An asparagine sat among the methionines, leucines and valine of one helical face of the target, a polar side chain in otherwise greasy surroundings. The target was the P27 family phage terminase small subunit from Ruthenibacterium lactatiformans, or possibly one domain of it, and the binder was a 90-residue helical miniprotein. Every structure and outcome here was computed, and no affinity was measured.

Target sequence: MASVREIKADLETQLKAKGADTPTFKAMLDDYMFFYQQMKKAQADVRKNGLMVDAVSAAGKKYKKQNDCAKLAVLYNQRMLDILKQMGLTTERVQTPDDDGNL

Starting binder: MTLEELLEKLEEKYERLMERAKRKYTTIMSFQIDMLLEIVIFAVASGGEDDPEEAYKKAMSVVEEALKNIDDDPDARILRRLFRWFLEDD

Folding the sequences together gives this model.
């Protein structure tokens, strides 16, 4: 799997190749890398604290709830996908009749 | 089955899923898919459940609930499809 450094360099190369190495697209790349780091922080929280964390209700009672960082990681990944589309980059390869079922 | 055995099985399934994803998705999208699948593996490893099968089910339930909280838009469908595929038994 490609490293994050390789992905950033690939995005920079693709933007330059399409003549889109402008300040606007550079800001989009910066946003992509920002959300990547937020996603990594959310993943680290899940690894450290697990899936269920302590919480306190409005009434002051302690209870267990799902670790919100799992939801945040999914949300940040969705934001990164949105940015790829805004940069005009594709997520799927050229469609073929060959399909792996659910993918 | 032990937790170590479950984690080894999940990593084998993860590798098969990533090989399939690389055929359908670009390198950049495959990178993002990889990051999401790691959340499941981390969740099982850190779940604190004595029974490995219950740890697995609990981790999957958390991921599914997280997916329900995302707006139903075309971009989210890719993520939902991948998690459904990962959740299916071999």
């Amino acid at each position: 799997m490609a490293s994050v450094r390789e992905i950033k360099a690939d995005l920079e190369t693709q933007l330059k190749a399409k003549g889109a190495d402008t300040p606007t697209f550079k800001a989009m790349l910066d946003d992509y890398m920002f959300f990547y780091q937020q996603m990594k922080k959310a993943q680290a929280d899940v690894r450290k604290n697990g899936l269920m964390v302590d919480a306190v209700s409005a009434a002051g009672k302690k209870y267990k709830k799902q670790n919100d960082c799992a939801k945040l990681a999914v949300l940040y990944n969705q934001r990164m996908l949105d940015i790829l589309k805004q940069m005009g980059l594709t997520t799927e390869r050229v469609q073929t009749p060959d399909d792996d079922g659910n993918l | 089955m032990t937790l170590e055995e479950l984690l080894e099985k999940l990593e084998e399934k993860y590798e098969r899923l990533m090989e399939r994803a690389k055929r359908k998705y670009t390198t950049i999208m495959s990178f993002q898919i990889d990051m999401l699948l790691e959340i499941v593996i981390f969740a099982v490893a850190s779940g604190g459940e004595d029974d490995p099968e219950e740890a697995y089910k609990k981790a999957m339930s958390v991921v599914e609930e997280a997916l329900k909280n995302i707006d139903d838009d075309p971009d989210a469908r890719i993520l939902r499809r991948l998690f459904r595929w990962f959740l299916e038994d071999d």

The binder laid its second helix across the target's helices, with Q32 hydrogen bonded to that asparagine, target N77. Binder K24 and T26 paired backbones with target R93 and T91, and the binder's first and fourth helices met the target's tail at L103. Each trial altered the incumbent, the best design up to that point.

When E65->R was modeled in the first trial, the complex was destabilized. The glutamate, on the binder's third helix, had rested against target Q66, and the arginine variant could not be placed reliably. A positive charge near target K71 may have been unwelcome, though no contact confirmed that.

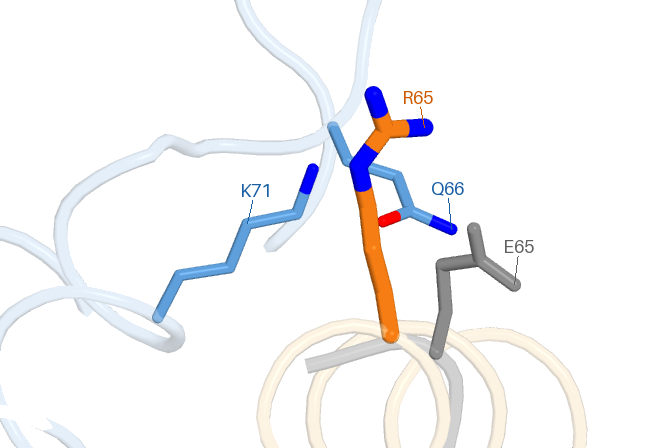
E65->R laid onto the earlier pose near target Q66 and K71, with the old side chain gray, the new one orange and target residues blue. In every panel, a dashed line is a polar contact in that particular model; the text counts only contacts that most of the models share.

Swapping in I70->F gave a much stronger predicted binder. The isoleucine, in the loop after the third helix, had only grazed target V74 and Q78, whereas the ring lay against L75 and Q78. It probably covered surface that the smaller side chain could not reach. Binder E38 also gained a salt bridge to target K40, and this variant became the incumbent.

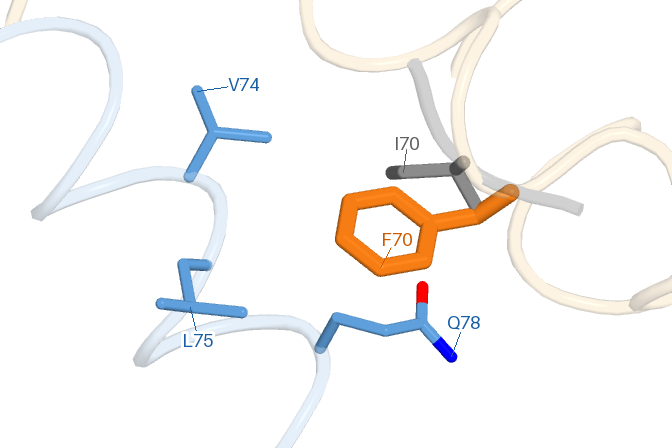
I70->F with target V74, L75 and Q78, the old binder laid onto the new pose.

With Y25->F, the binder was predicted to grip the target far worse. The tyrosine, in the loop before the second helix, had leaned on target E92, but the phenylalanine lay against T91. The pose shifted, and the second helix lost contacts with target V74, L51 and R47. Only a hydroxyl had been removed, which suggests that it helped position this loop.

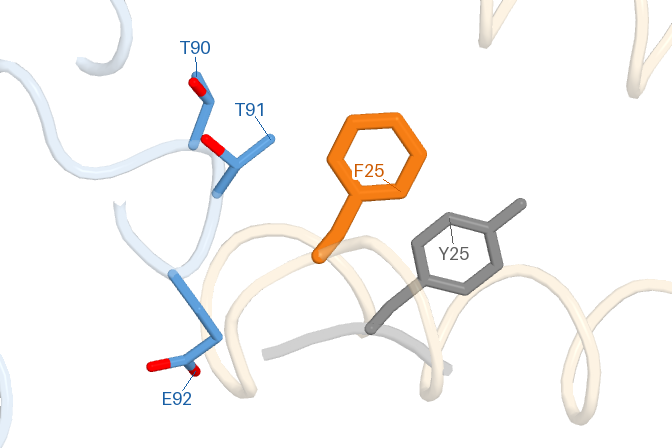
Y25->F beside target T90, T91 and E92.

Modeling S46->E + V62->G + A66->Y greatly destabilized the complex. Binder S46 had touched target R47, V62 had brushed Q66 and A70, and A66 had sat against K71 and V74. No dependable arrangement emerged for the variant. Glycine can weaken a helix and tyrosine could crowd an alanine's space, but the blame could not be apportioned.

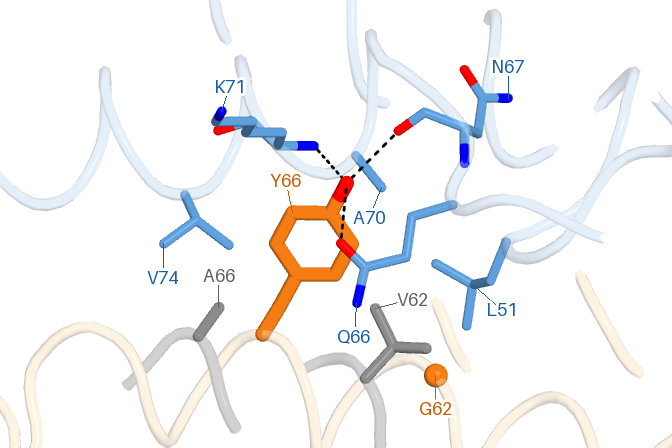
A66->Y and V62->G facing target L51, Q66, N67, A70, K71 and V74.

T26->N + S46->Y + V62->T left a much weaker predicted binder, again with no trustworthy placement. Binder T26 had rested on target T91 and hydrogen bonded to its backbone. Threonine suits such an extended stretch of chain better than asparagine does, but with positions 46 and 62 also changed, its part remained uncertain.

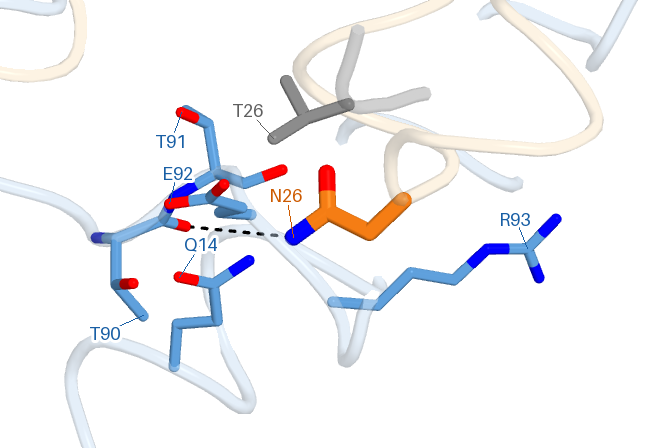
T26->N near target Q14 and T90 through R93.

With L36->M, the modeled grip was far worse. The leucine, in the middle of the second helix, had contacted target V74 and N77, and the methionine traded V74 for L81. Binder Q32 lost its backbone hydrogen bond to N77, while A43 and S46 came away from target L51 and R47. The branched leucine apparently seated this helix better than a flexible chain of similar size.

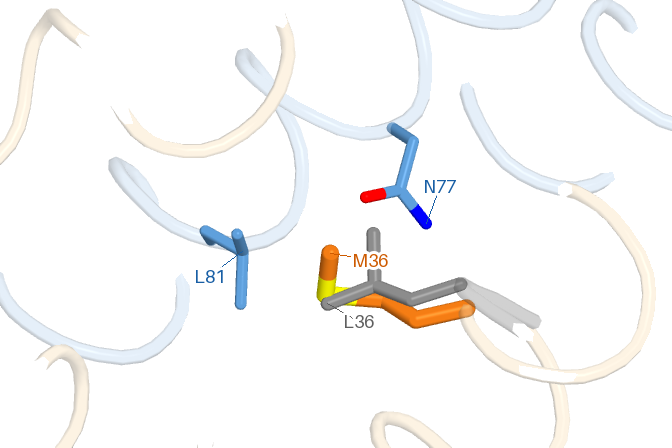
L36->M with target N77 and L81, the old binder laid onto the new pose.

When M29->Q was modeled, the complex was severely destabilized. The methionine, early in the second helix, had lain against target T91, and the glutamine variant found no convincing fit. The two side chains have similar reach, so the likely cost was putting an amide where a nonpolar surface was needed.

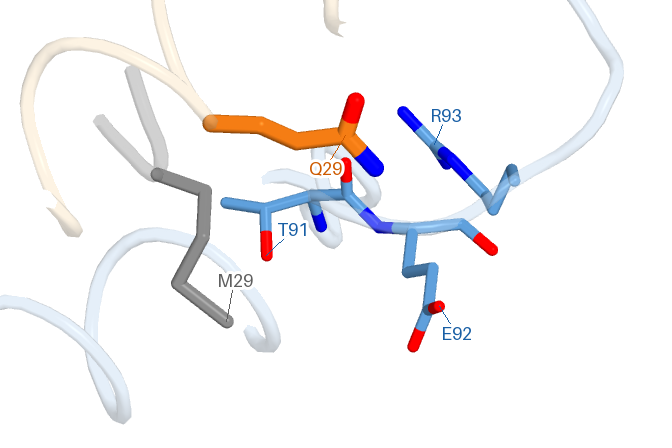
M29->Q laid onto the earlier pose beside target T91, E92 and R93.

Swapping in T27->M produced a far weaker predicted binder. The threonine, at the start of the second helix, had scarcely reached target A2 and I7. Methionine engaged both and added D10, and binder R20 gained a salt bridge to target D100. These richer contacts did not explain the outcome.

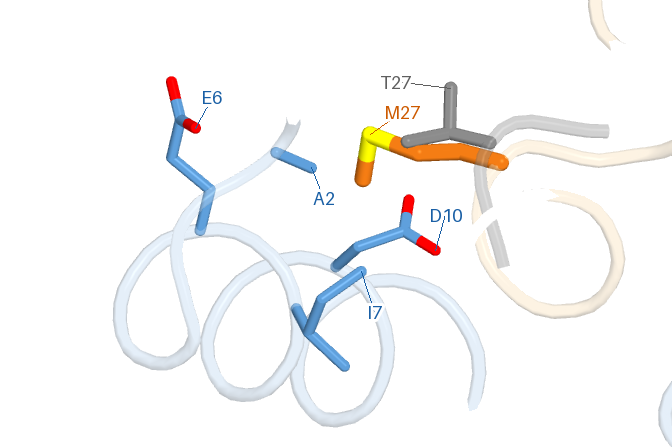
T27->M among target A2, E6, I7 and D10.

With S46->G, the binder was expected to hold the target far less well. The serine, at the far end of the second helix, had touched target R47, and without it the model gave no reliable complex. Glycine may have loosened the helix end as well as removing the contact. Both earlier combinations had also replaced this serine, so their other substitutions need not have been at fault.

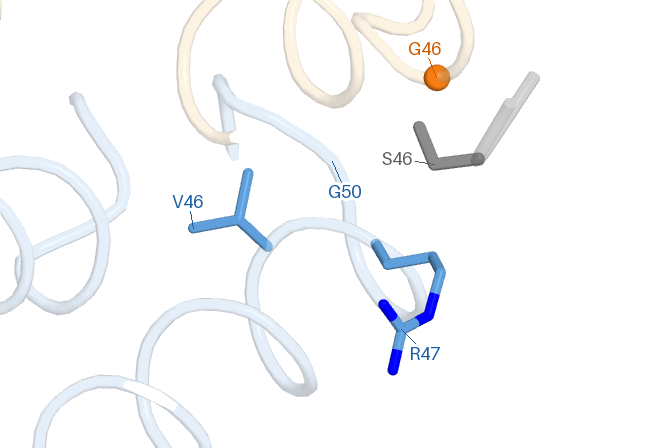
S46->G next to target V46, R47 and G50.

When M35->Y + V62->M + A66->D was modeled, the stability of the complex was essentially unaffected. Binder Y35 kept the methionine's contacts with target M39 and Q43 and added I7, Y36 and M80. Binder M62 settled against target Q66 and A70, and D66 formed a salt bridge with K71. However, binder F31 and Q32 lost target Y36 and M80, so the tyrosine may simply have taken over its neighbors' contacts. The incumbent stayed.

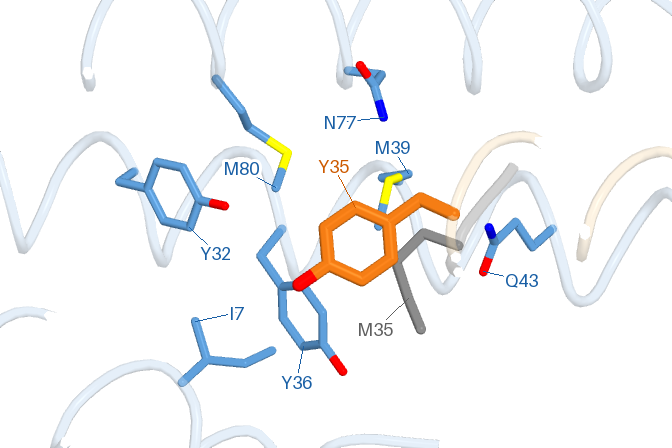
M35->Y surrounded by target I7, Y32, Y36, M39, Q43, N77 and M80.

Swapping in F42->I made a stronger predicted binder. The phenylalanine, late in the second helix, had lain on target Q43 and R47, and isoleucine kept both while adding V46. Binder M35 also reached target M80, and E38 hydrogen bonded to Q43. A compact branched side chain seemed to fit here better than a flat ring, and the substitution was carried forward.

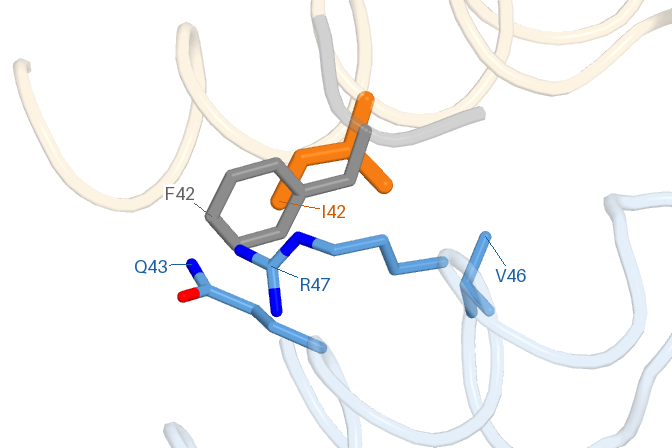
F42->I against target Q43, V46 and R47.

With R23->K + V62->I + D73->N, the predicted grip improved. Binder I62 retained the valine's contacts with target Q66, A70 and K71 and extended to L51. In the loop before the fourth helix, binder N73 exchanged the aspartate's salt bridge to target K85 for a hydrogen bond to D82. Binder K23 only skimmed target R93, where the arginine's backbone had made a hydrogen bond. Better nonpolar coverage and less negative charge near D82 were both plausible reasons, but neither was isolated. All three substitutions entered the incumbent.

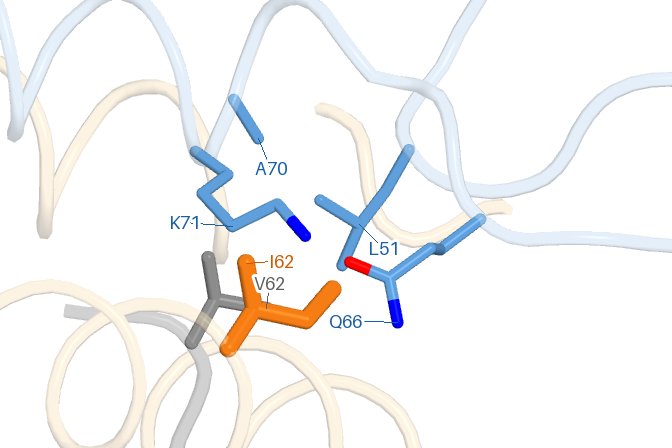
V62->I with target L51, Q66, A70 and K71.

When F70->L was modeled, the complex was destabilized. The ring had by now spanned target L75, Q78 and D82, and leucine kept only Q78. Together with the original isoleucine, this suggested that the position needed the breadth of a ring, beyond mere hydrophobicity.

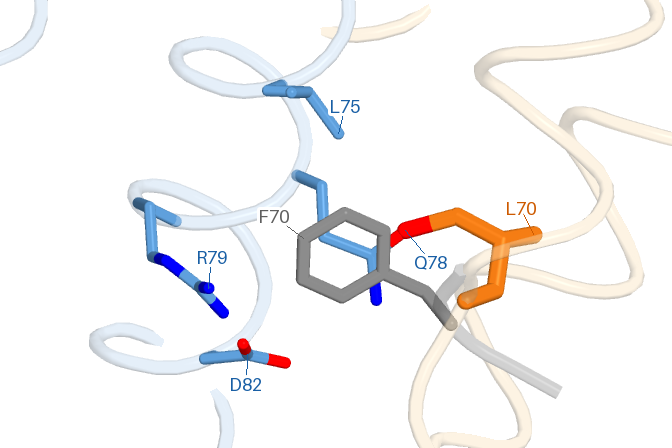
F70->L near target L75, Q78, R79 and D82.

L67->Y + D71->A + N73->S yielded a much weaker predicted binder. Binder L67 had rested on target V74 and Q78, but the tyrosine made no lasting contact, and neither did either residue at position 71. Binder S73 gave up the hydrogen bond to target D82 and only grazed K85, while F70 lost target L75. The third helix and its loop seemed to have been unseated, though no single substitution could be blamed.

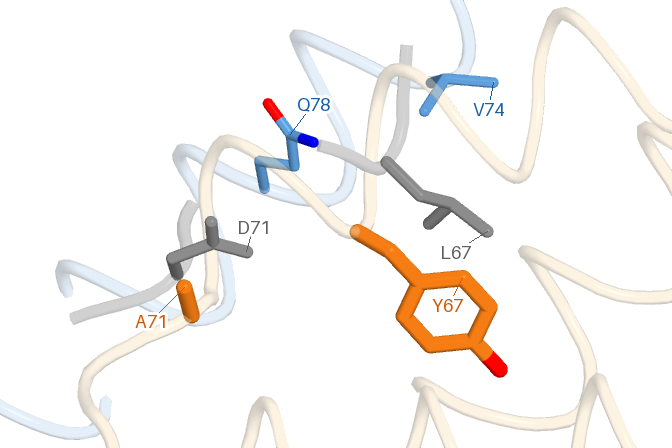
L67->Y and D71->A with target V74 and Q78.

With I28->V + Q32->N + M35->E, the modeled grip was about the same. Binder V28 kept target I7, L11 and L84 but lost D10. Binder N32 preserved the hydrogen bonds to target N77 and the contact with L81, while losing Y32, M80 and L84. Binder E35 left target Y36 and M80, stayed on M39 and formed a salt bridge with K40. That bridge, and binder F31 reaching target M80, may have offset the losses. The incumbent was retained.

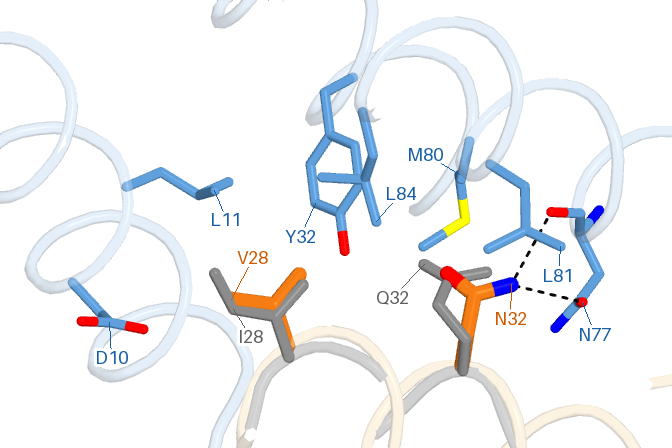
Q32->N and I28->V among target D10, L11, Y32, N77, M80, L81 and L84.

When S46->L was modeled, the complex was greatly destabilized. In this incumbent the serine nestled against target V46 and G50, hydrogen bonded to the V46 backbone and paired its own backbone with L51. Leucine lost all of this and touched only R47. Since glycine had also fared badly, the position appeared to need both small size and a hydroxyl.

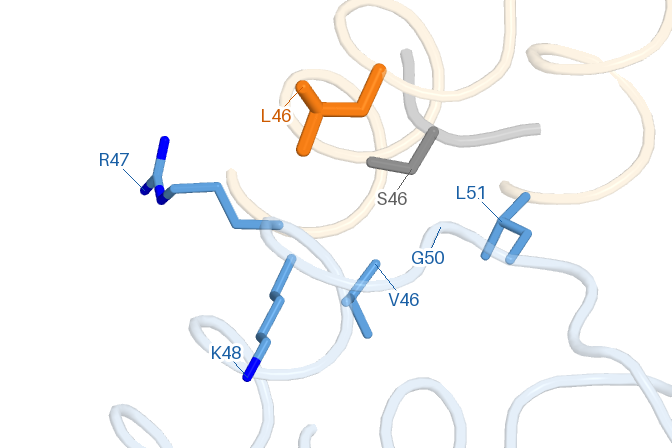
S46->L beside target V46, R47, K48, G50 and L51.

The best design overall came from the twelfth trial. It carried R23->K + F42->I + V62->I + I70->F + D73->N and was predicted to bind far better than the start, with a confidently modeled interface.

Final binder: MTLEELLEKLEEKYERLMERAKKKYTTIMSFQIDMLLEIVIIAVASGGEDDPEEAYKKAMSIVEEALKNFDDNPDARILRRLFRWFLEDD

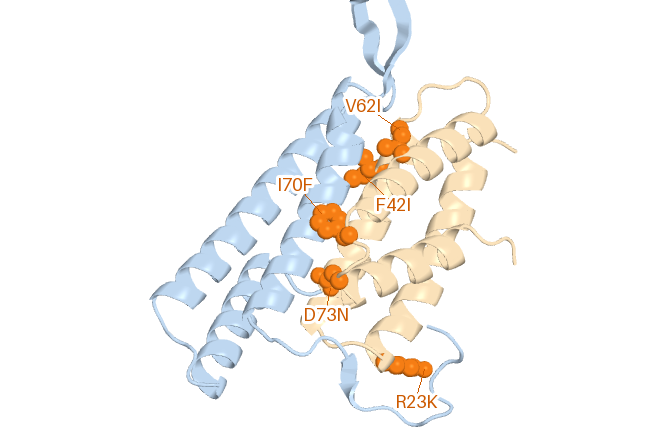
The whole final complex, with the target pale blue, the binder pale orange and side chains that differ from the start as orange spheres.

The predictions favored a binder whose second helix carried the interface, with nonpolar I28, F31 and M35 covering the patch around target I7, L11, Y36 and M80, and an amide at position 32 meeting target N77. That center accepted some combined substitutions without gain. Other binder positions were more particular, preferring methionine at 29 against target T91, leucine at 36, and tyrosine at 25, whose hydroxyl reached the backbone of target L103 in the final model. At the helix's far end, they favored a branched hydrophobe at binder 42 and serine at 46, beside target V46.

Along the target's V74 to D82 face, the models preferred an aromatic ring at binder 70. Isoleucine at 62, leucine at 67 and asparagine at 73 were supported only in combinations. The predictions argued against arginine at 65, methionine at 27 or 36, a polar replacement at 29, removing the hydroxyl at 25, and either enlarging or stripping the serine at 46. Extra contacts alone were no guarantee of better predicted binding.